Substitutions in a minibinder directed at a VOC domain-containing protein

The starting design is a 63-residue minibinder that lays its first and third helices against a helix and neighboring strand of its target, a VOC domain-containing protein. All structures here are computed, so every effect on binding is a prediction rather than a measurement.

Target sequence: MTVDPIPEGYTTVTPWIISRDTAALIDYVKAAFDGEELGRMVGEDGTIGHAEVRIGNAVVMMFDARPDWPPTPGFLRLYVDDAEAVLAQAVAAGGTLVTKATHLFWGDLVGRVRDPFGTLWWVQTHIEDVEGAEMTRRMSDPTFTAAMDYVQSADFFPGR

Starting design: SEEQREKEKKDVIYILELLMEHRKRKGEPPTESQLDSYKRITEAKSDEELDKIIDKFYEEQRQ

This is the structural model for those sequences.
Amino acid sequence: MTVDPIPEGYTTVTPWIISRDTAALIDYVKAAFDGEELGRMVGEDGTIGHAEVRIGNAVVMMFDARPDWPPTPGFLRLYVDDAEAVLAQAVAAGGTLVTKATHLFWGDLVGRVRDPFGTLWWVQTHIEDVEGAEMTRRMSDPTFTAAMDYVQSADFFPGR
Amino acid sequence: SEEQREKEKKDVIYILELLMEHRKRKGEPPTESQLDSYKRITEAKSDEELDKIIDKFYEEQRQ
């Protein structure tokens, strides 16, 4: 066998997003998350049958939904160097802030932004390592419990 | 709900401050739109006015 079964630059788990407007979603991801478009395949009817965008070290695959398919919400998590900067960039690209960057008890700064196409993106940065004893203490600390309550109140399915 | 509206107001203020800080780090002043949105959202006097300000903010980001 002369080929690698897992192509270079790809991972065993590869996310898919089914979008009603994949061309616009690609533009959003490039602006919001510094995505690098790797390619797209456009059919005769102008729809995108397959597209790939690299975000950091991972490839996200995308294609256009058929008109008769139900909406397909997406849920993805990004670990990034600066969660606040990425949240601001993602809103400037057209997204809606869902969760402001919040320092949680295990040492991550966690925020969320919803893109114009329905995907909810966690944007988070690991800012400290928290040992077991301190983690246990934080779980009873009112500051951290209030932070967790705030993050847990997010509406994953708006428009109900 | 009043809780959701208050959250949305706080969210817009938060992101406006991040956007203006991002421009400051690049040596650029806040945009006129950012300053206008910040003033209007902090001075809003009714729920209807606040809802319109929030909607306009997100609409402008999508342009």
């Amino acid at each position: 066998m002369t080929v690698d079964p897992i192509p270079e630059g790809y991972t065993t788990v590869t996310p898919w997003i089914i979008s009603r407007d994949t061309a616009a979603l690609i533009d959003y991801v490039k602006a919001a998350f510094d995505g690098e478009e790797l390619g797209r395949m456009v059919g005769e009817d102008g729809t995108i049958g397959h597209a790939e965008v690299r975000i950091g070290n991972a490839v996200v695959m995308m294609f256009d939904a058929r008109p008769d398919w139900p909406p397909t919400p997406g849920f993805l998590r990004l670990y990034v160097d600066d969660a606040e900067a990425v949240l601001a960039q993602a809103v400037a690209a057209g997204g809606t802030l869902v969760t402001k960057a919040t320092h949680l008890f295990w040492g991550d700064l966690v925020g969320r932004v919803r893109d114009p196409f329905g995907t909810l993106w966690w944007v988070q940065t690991h800012i400290e390592d928290v040992e077991g004893a301190e983690m246990t203490r934080r779980m009873s600390d009112p500051t951290f419990t209030a932070a967790m309550d705030y993050v847990q109140s997010a509406d994953f399915f708006p428009g109900r | 709900s009043e809780e959701q509206r208050e959250k949305e107001k706080k969210d817009v203020i938060y992101i406006l401050e991040l956007l203006m800080e991002h421009r400051k780090r690049k040596g650029e002043p806040p945009t006129e739109s950012q300053l206008d949105s910040y003033k209007r959202i902090t001075e809003a006097k009714s729920d209807e006015e606040l809802d319109k300000i929030i909607d306009k903010f997100y609409e402008e980001q999508r342009q």

On binder helix 1, Ile15, Leu18 and Leu19 rest against Val91, Glu84 and Ala88 of the target helix, respectively. Binder Lys7 hydrogen-bonds to the backbone of target Val98, and Asp11 lies against target Leu97. Binder Tyr14 contacts target Leu97 and Lys100 and hydrogen-bonds to Glu84 and the Ala101 backbone. On helix 3, Phe57 and Gln61 meet target Val91, Tyr58 meets target Thr96, and Arg62 touches target Gly94 while hydrogen-bonding to Thr96.

Once R62P is introduced, the predicted interaction with the target weakens. The arginine reaches target Gly94 and Thr96, whereas the proline design cannot be placed reliably on the target. Proline lacks both that reach and a backbone hydrogen-bond donor, so it may also fray the end of helix 3. Arg62 is retained.

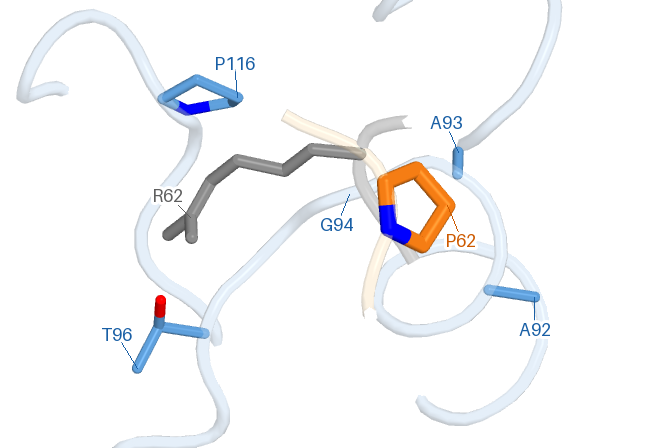
R62P near target Gly94, Thr96 and Pro116, with the old side chain in gray, the new one in orange and target residues in blue. Each close-up shows one of several predicted models, with close polar atoms joined by dashes; the text follows the consensus of the predictions, so the two can differ.

When K7R is introduced into the starting design, predicted binding improves. This helix 1 position trades its hydrogen bond to the target Val98 backbone for contact with Tyr150 and a hydrogen bond to Ser153, plausibly through arginine's longer reach. Elsewhere, binder Asp11 gains a hydrogen bond to target Tyr150, and binder Tyr58 meets target Gly95 and bonds to the Leu97 backbone. K7R is carried forward.

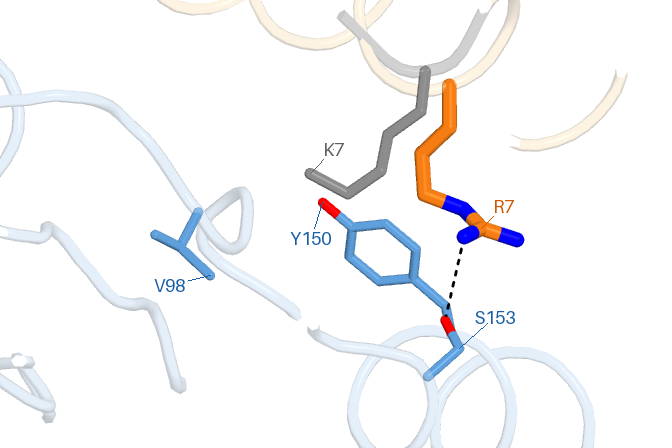
K7R with target Val98, Tyr150 and Ser153.

I15R is expected to weaken binding greatly. Binder Ile15 sits against target Ala88 and Val91, and no dependable complex emerges with arginine in its place. A long, charged side chain probably suits this nonpolar patch poorly, and Ile15 stays.

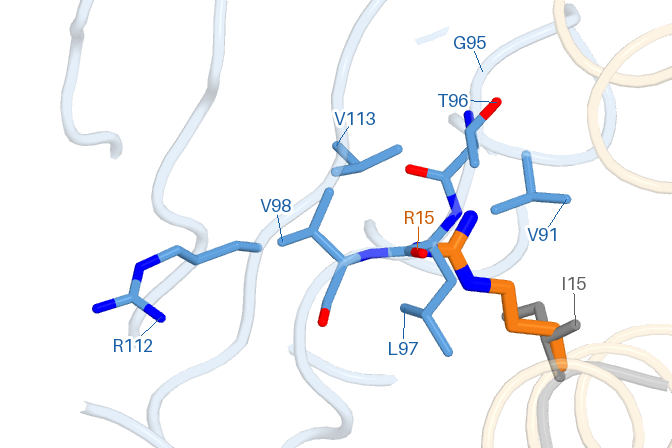
I15R, overlaid on the earlier design's pose, near target Val91, Thr96 and Leu97.

With D11Y in place, the binder is predicted to fall far short of the best design so far. The aspartate on helix 1 touches target Leu97 and hydrogen-bonds to Tyr150, while the tyrosine design has no well-defined bound position. The ring may be too bulky for the space beside the target strand, and the substitution is dropped.

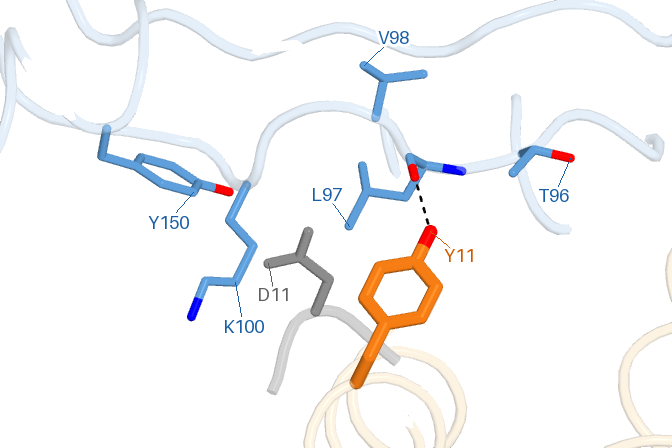
D11Y with target Leu97, Val98, Lys100 and Tyr150.

Once Y58N is introduced, the modeled interaction weakens sharply. Binder Tyr58 covers target Gly95 and Thr96 and hydrogen-bonds to the Leu97 backbone. Asparagine is probably too short to do the same, although the new complex is too uncertain to show its contacts. Tyr58 is kept.

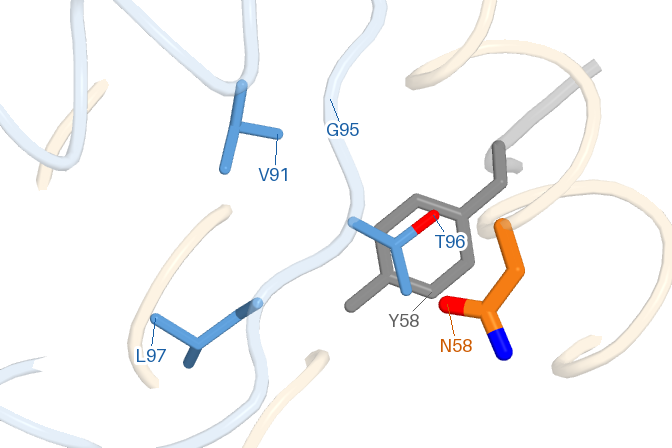
Y58N, overlaid on the earlier design's pose, with target Val91, Gly95, Thr96 and Leu97.

When H22L is introduced into the best design so far, computed binding improves. The histidine has no lasting contact with the target, but leucine settles against target Ala85, apparently extending the nonpolar face of helix 1 by a turn. Binder Ile15 shifts from target Ala88 to Leu97, Tyr58 gains target Val91, and Gln61 gains target Ala92. The improvement comes despite the loss of the hydrogen bonds from binder Asp11 and Tyr58. H22L is carried forward with K7R.

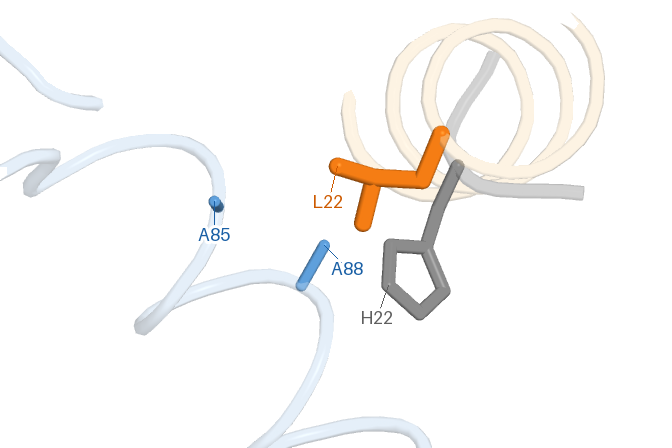
H22L with target Ala85 and Ala88.

E6Q is expected to leave binding about as it is. Neither glutamate nor glutamine engages the target consistently from this site early in helix 1, which suggests that its charge matters little. The binder keeps Glu6.

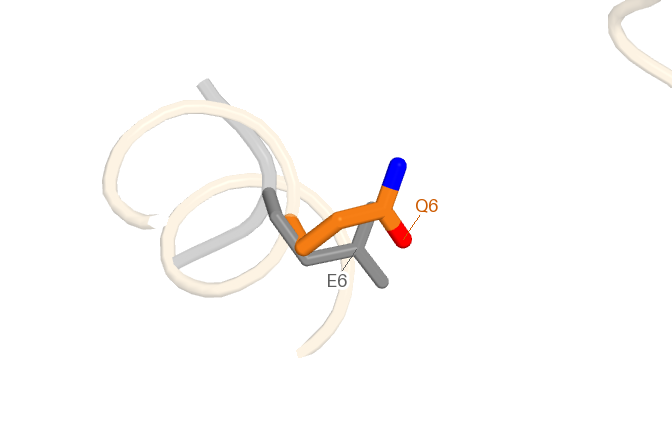
E6Q, with no target residue close enough to be drawn.

With Y14H/L18K/I54M in place, the binder is predicted to underperform the best design so far by a wide margin. Beforehand, binder Tyr14 spans target Glu84, Leu97, Lys100 and Ala101, Leu18 lies on target Glu84 and Ala88, and Ile54 on helix 3 only grazes target Arg160. Afterward, no reliable binding arrangement is found. Shrinking the ring at 14 or adding charge at 18 could be responsible, but the effects cannot be separated, and none of the substitutions is kept.

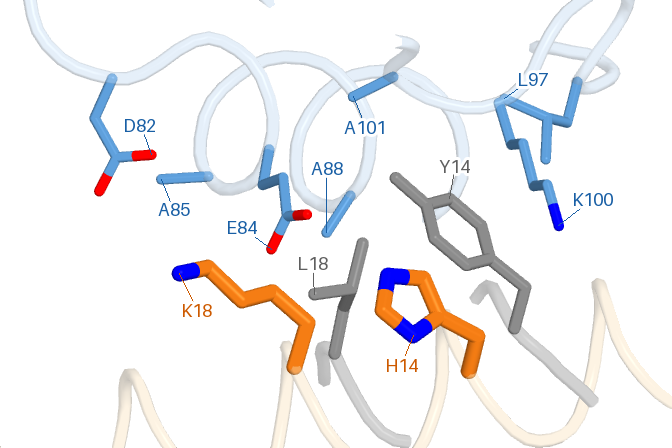
Y14H/L18K with target Glu84, Ala88, Leu97, Lys100 and Ala101.

Once R7K/K10D/I53V is introduced, the predicted interaction strengthens. Binder Arg7 by now bonds to the target Val98 backbone as well as engaging Tyr150 and Ser153, and the restored lysine keeps only the backbone bond. Binder Asp10 brushes target Lys100, where Lys10 has no regular partner, so the charge reversal may be favorable. Position 53 on helix 3 has no consistent target contact with either residue. These contacts do not clearly explain the gain, and no single substitution can be credited. All three are carried forward, undoing K7R.

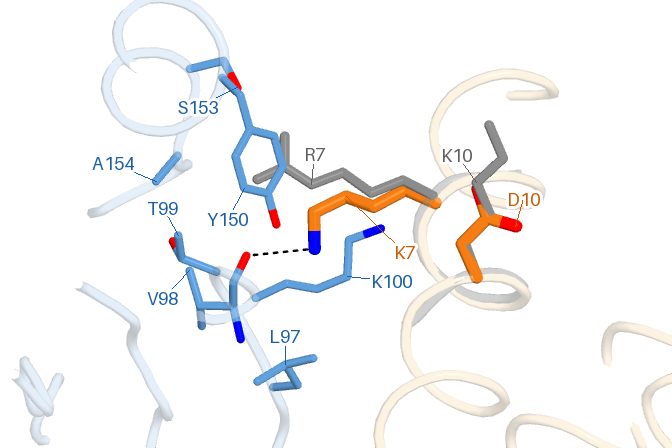
R7K/K10D with target Val98, Lys100, Tyr150 and Ser153.

When Y58F is introduced into this new best design, predicted binding is greatly weakened. Tyrosine rests on target Val91 and Thr96, whereas phenylalanine scarcely reaches Val91. Binder Phe57 and Gln61 also lose Val91, and Lys7 loses its backbone hydrogen bond, although binder Arg25 gains a salt bridge to target Glu84. The hydroxyl may help seat helix 3, but it has no persistent hydrogen bond to the target in the parent design, so its role is unclear. Tyr58 stays.

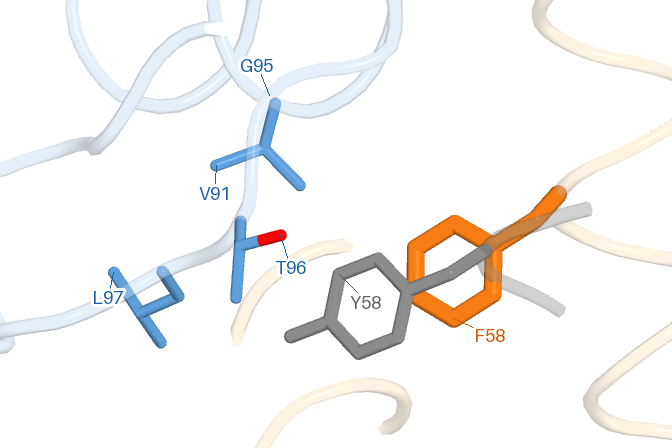
Y58F with target Val91, Gly95, Thr96 and Leu97.

I15L is expected to weaken binding severely. Leucine touches target Val91 and Leu97 just as isoleucine does, yet binder Phe57 loses its contact with Val91. That small change hardly accounts for so large an effect, but moving the side chain's branch point may disturb how the two binder helices close around this valine. Ile15 is retained.

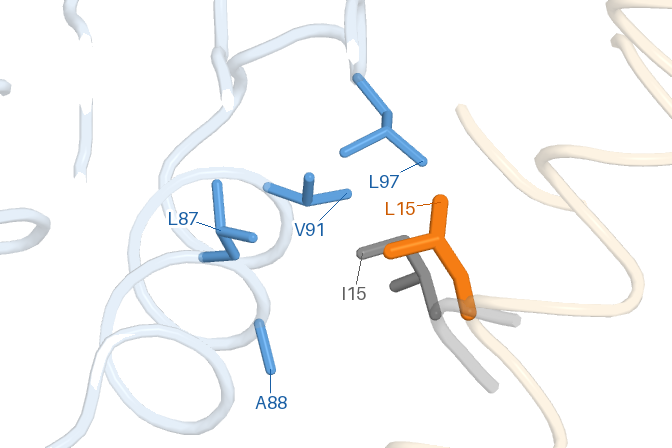
I15L with target Leu87, Ala88, Val91 and Leu97.

With L22R in place, the binder is predicted to underperform the best design so far. Leucine's contact with target Ala85 gives way to a glancing approach to Gln89. Together with the histidine result, this suggests that the alanine's methyl group is better matched by a nonpolar partner. Leu22 remains.

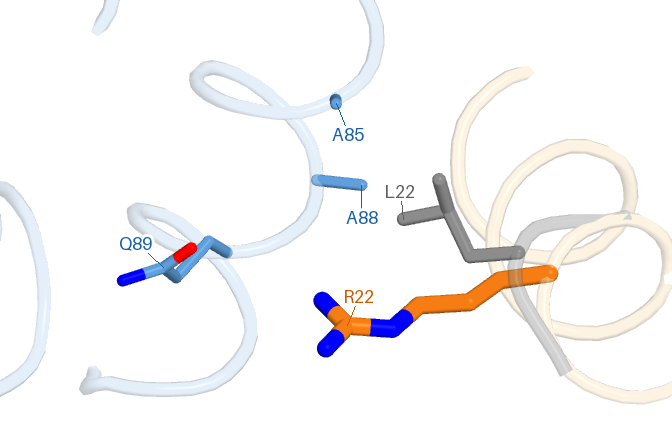
L22R with target Ala85, Ala88 and Gln89.

Once I15V/F57W/R62L is introduced, the computed interaction becomes far weaker. Each new residue keeps its predecessor's target partners: Val15 meets Val91 and Leu97, Trp57 meets Val91, and Leu62 meets Gly94 while adding Pro116. Binder Asp10 also forms a salt bridge to target Lys100. However, binder Tyr58 and Gln61 both lose target Val91, suggesting a poorer fit that cannot be traced to any one substitution. The set is discarded.

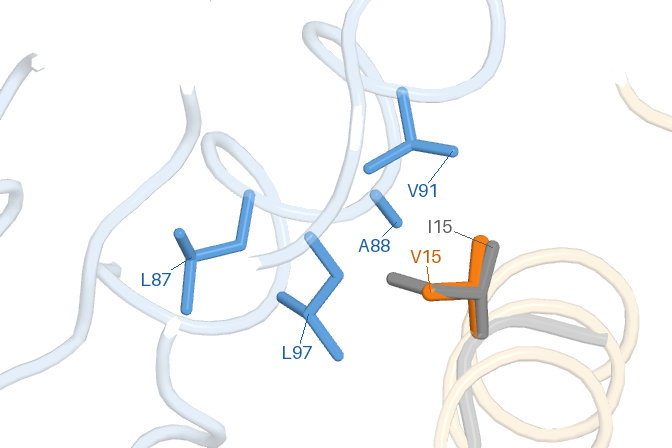
I15V with target Leu87, Ala88, Val91 and Leu97.

When R62N is introduced into the best design so far, modeled binding is weakened. Arginine lies against target Gly94, while asparagine only skims Gly94 and Pro116. The shorter side chain probably cannot cover this loop from the end of helix 3, and Arg62 is kept.

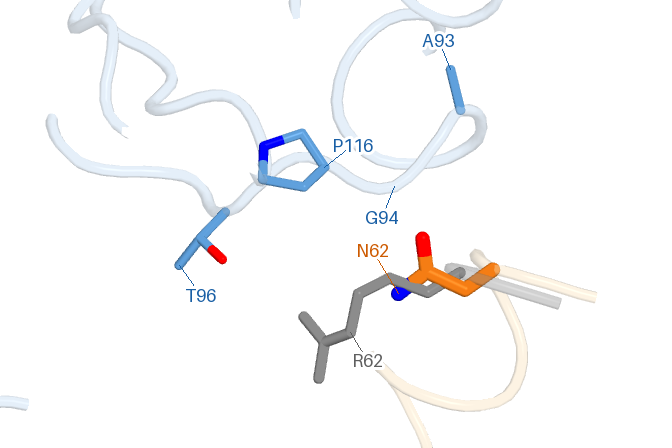
R62N with target Ala93, Gly94, Thr96 and Pro116.

Y14K is expected to weaken binding greatly. Binder Tyr14 lies across target Leu97 and Lys100 and hydrogen-bonds to the Ala101 backbone, whereas the lysine design's placement is uncertain. Losing the ring and hydroxyl while bringing a positive charge near target Lys100 is a plausible cause. Tyr14 stays.

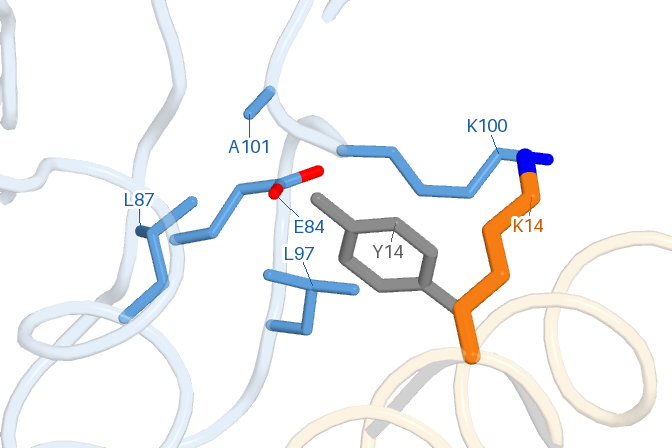
Y14K, overlaid on the earlier design's pose, with target Glu84, Leu97, Lys100 and Ala101.

With Q61V in place, the binder is predicted to trail the best design so far. Glutamine contacts target Val91 and Ala92, but valine only grazes Ala92. Binder Lys7, Phe57 and Tyr58 lose target Val98, Val91 and Thr96, respectively. Binder Arg25 gains a salt bridge to target Glu84, and Arg62 reaches target Ala92 and the Val91 backbone, evidently without compensating. Valine is short and less suited to helices, so it may shift how helix 3 sits. Gln61 is retained.

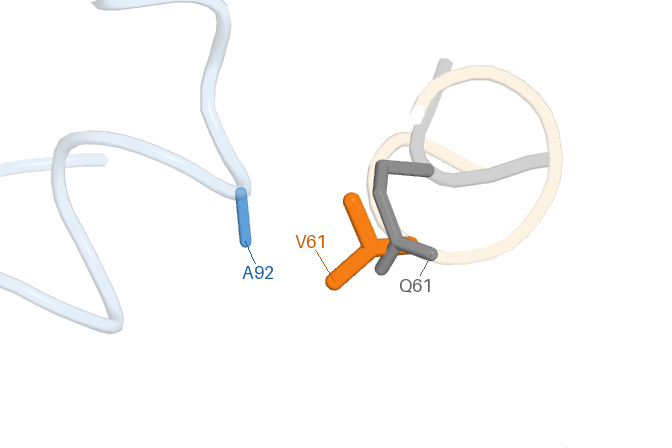
Q61V beside target Ala92, with the earlier binder overlaid on the new pose.

The best design overall differs from the start by K10D/H22L/I53V and is predicted to bind far better. Its interface is modeled with confidence and includes a salt bridge from binder Arg25 to target Asp82.

Final design: SEEQREKEKDDVIYILELLMELRKRKGEPPTESQLDSYKRITEAKSDEELDKVIDKFYEEQRQ

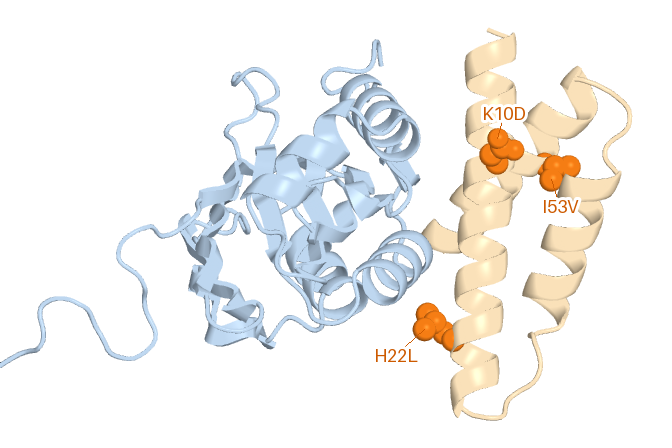
The final complex, with the target in pale blue, the binder in pale orange and side chains that differ from the start as orange spheres.

The predictions favor a binder that closely covers the target's nonpolar patch of Ala85, Ala88, Val91, Ala92 and Leu97. On binder helix 1, this means isoleucine at 15 and leucine at 22, alongside Leu18 and Leu19, which are not varied individually. Tyrosine at 14 supplies both a ring and a hydrogen bond to the target backbone, and a small residue such as aspartate suits 11. On helix 3, the favored residues are tyrosine at 58 and the long, polar glutamine and arginine at 61 and 62, with Phe57 helping to enclose target Val91. At the rim, either lysine or arginine at 7 can reach the target strand, while Asp10 and Val53 are supported only in combination with Lys7.

The predictions disfavor positive charge at binder positions 14, 15 and 22, a bulky ring at 11, and short side chains at 58, 61 and 62. They also caution against seemingly conservative exchanges around target Val91, where both I15L and Y58F carry a large predicted cost.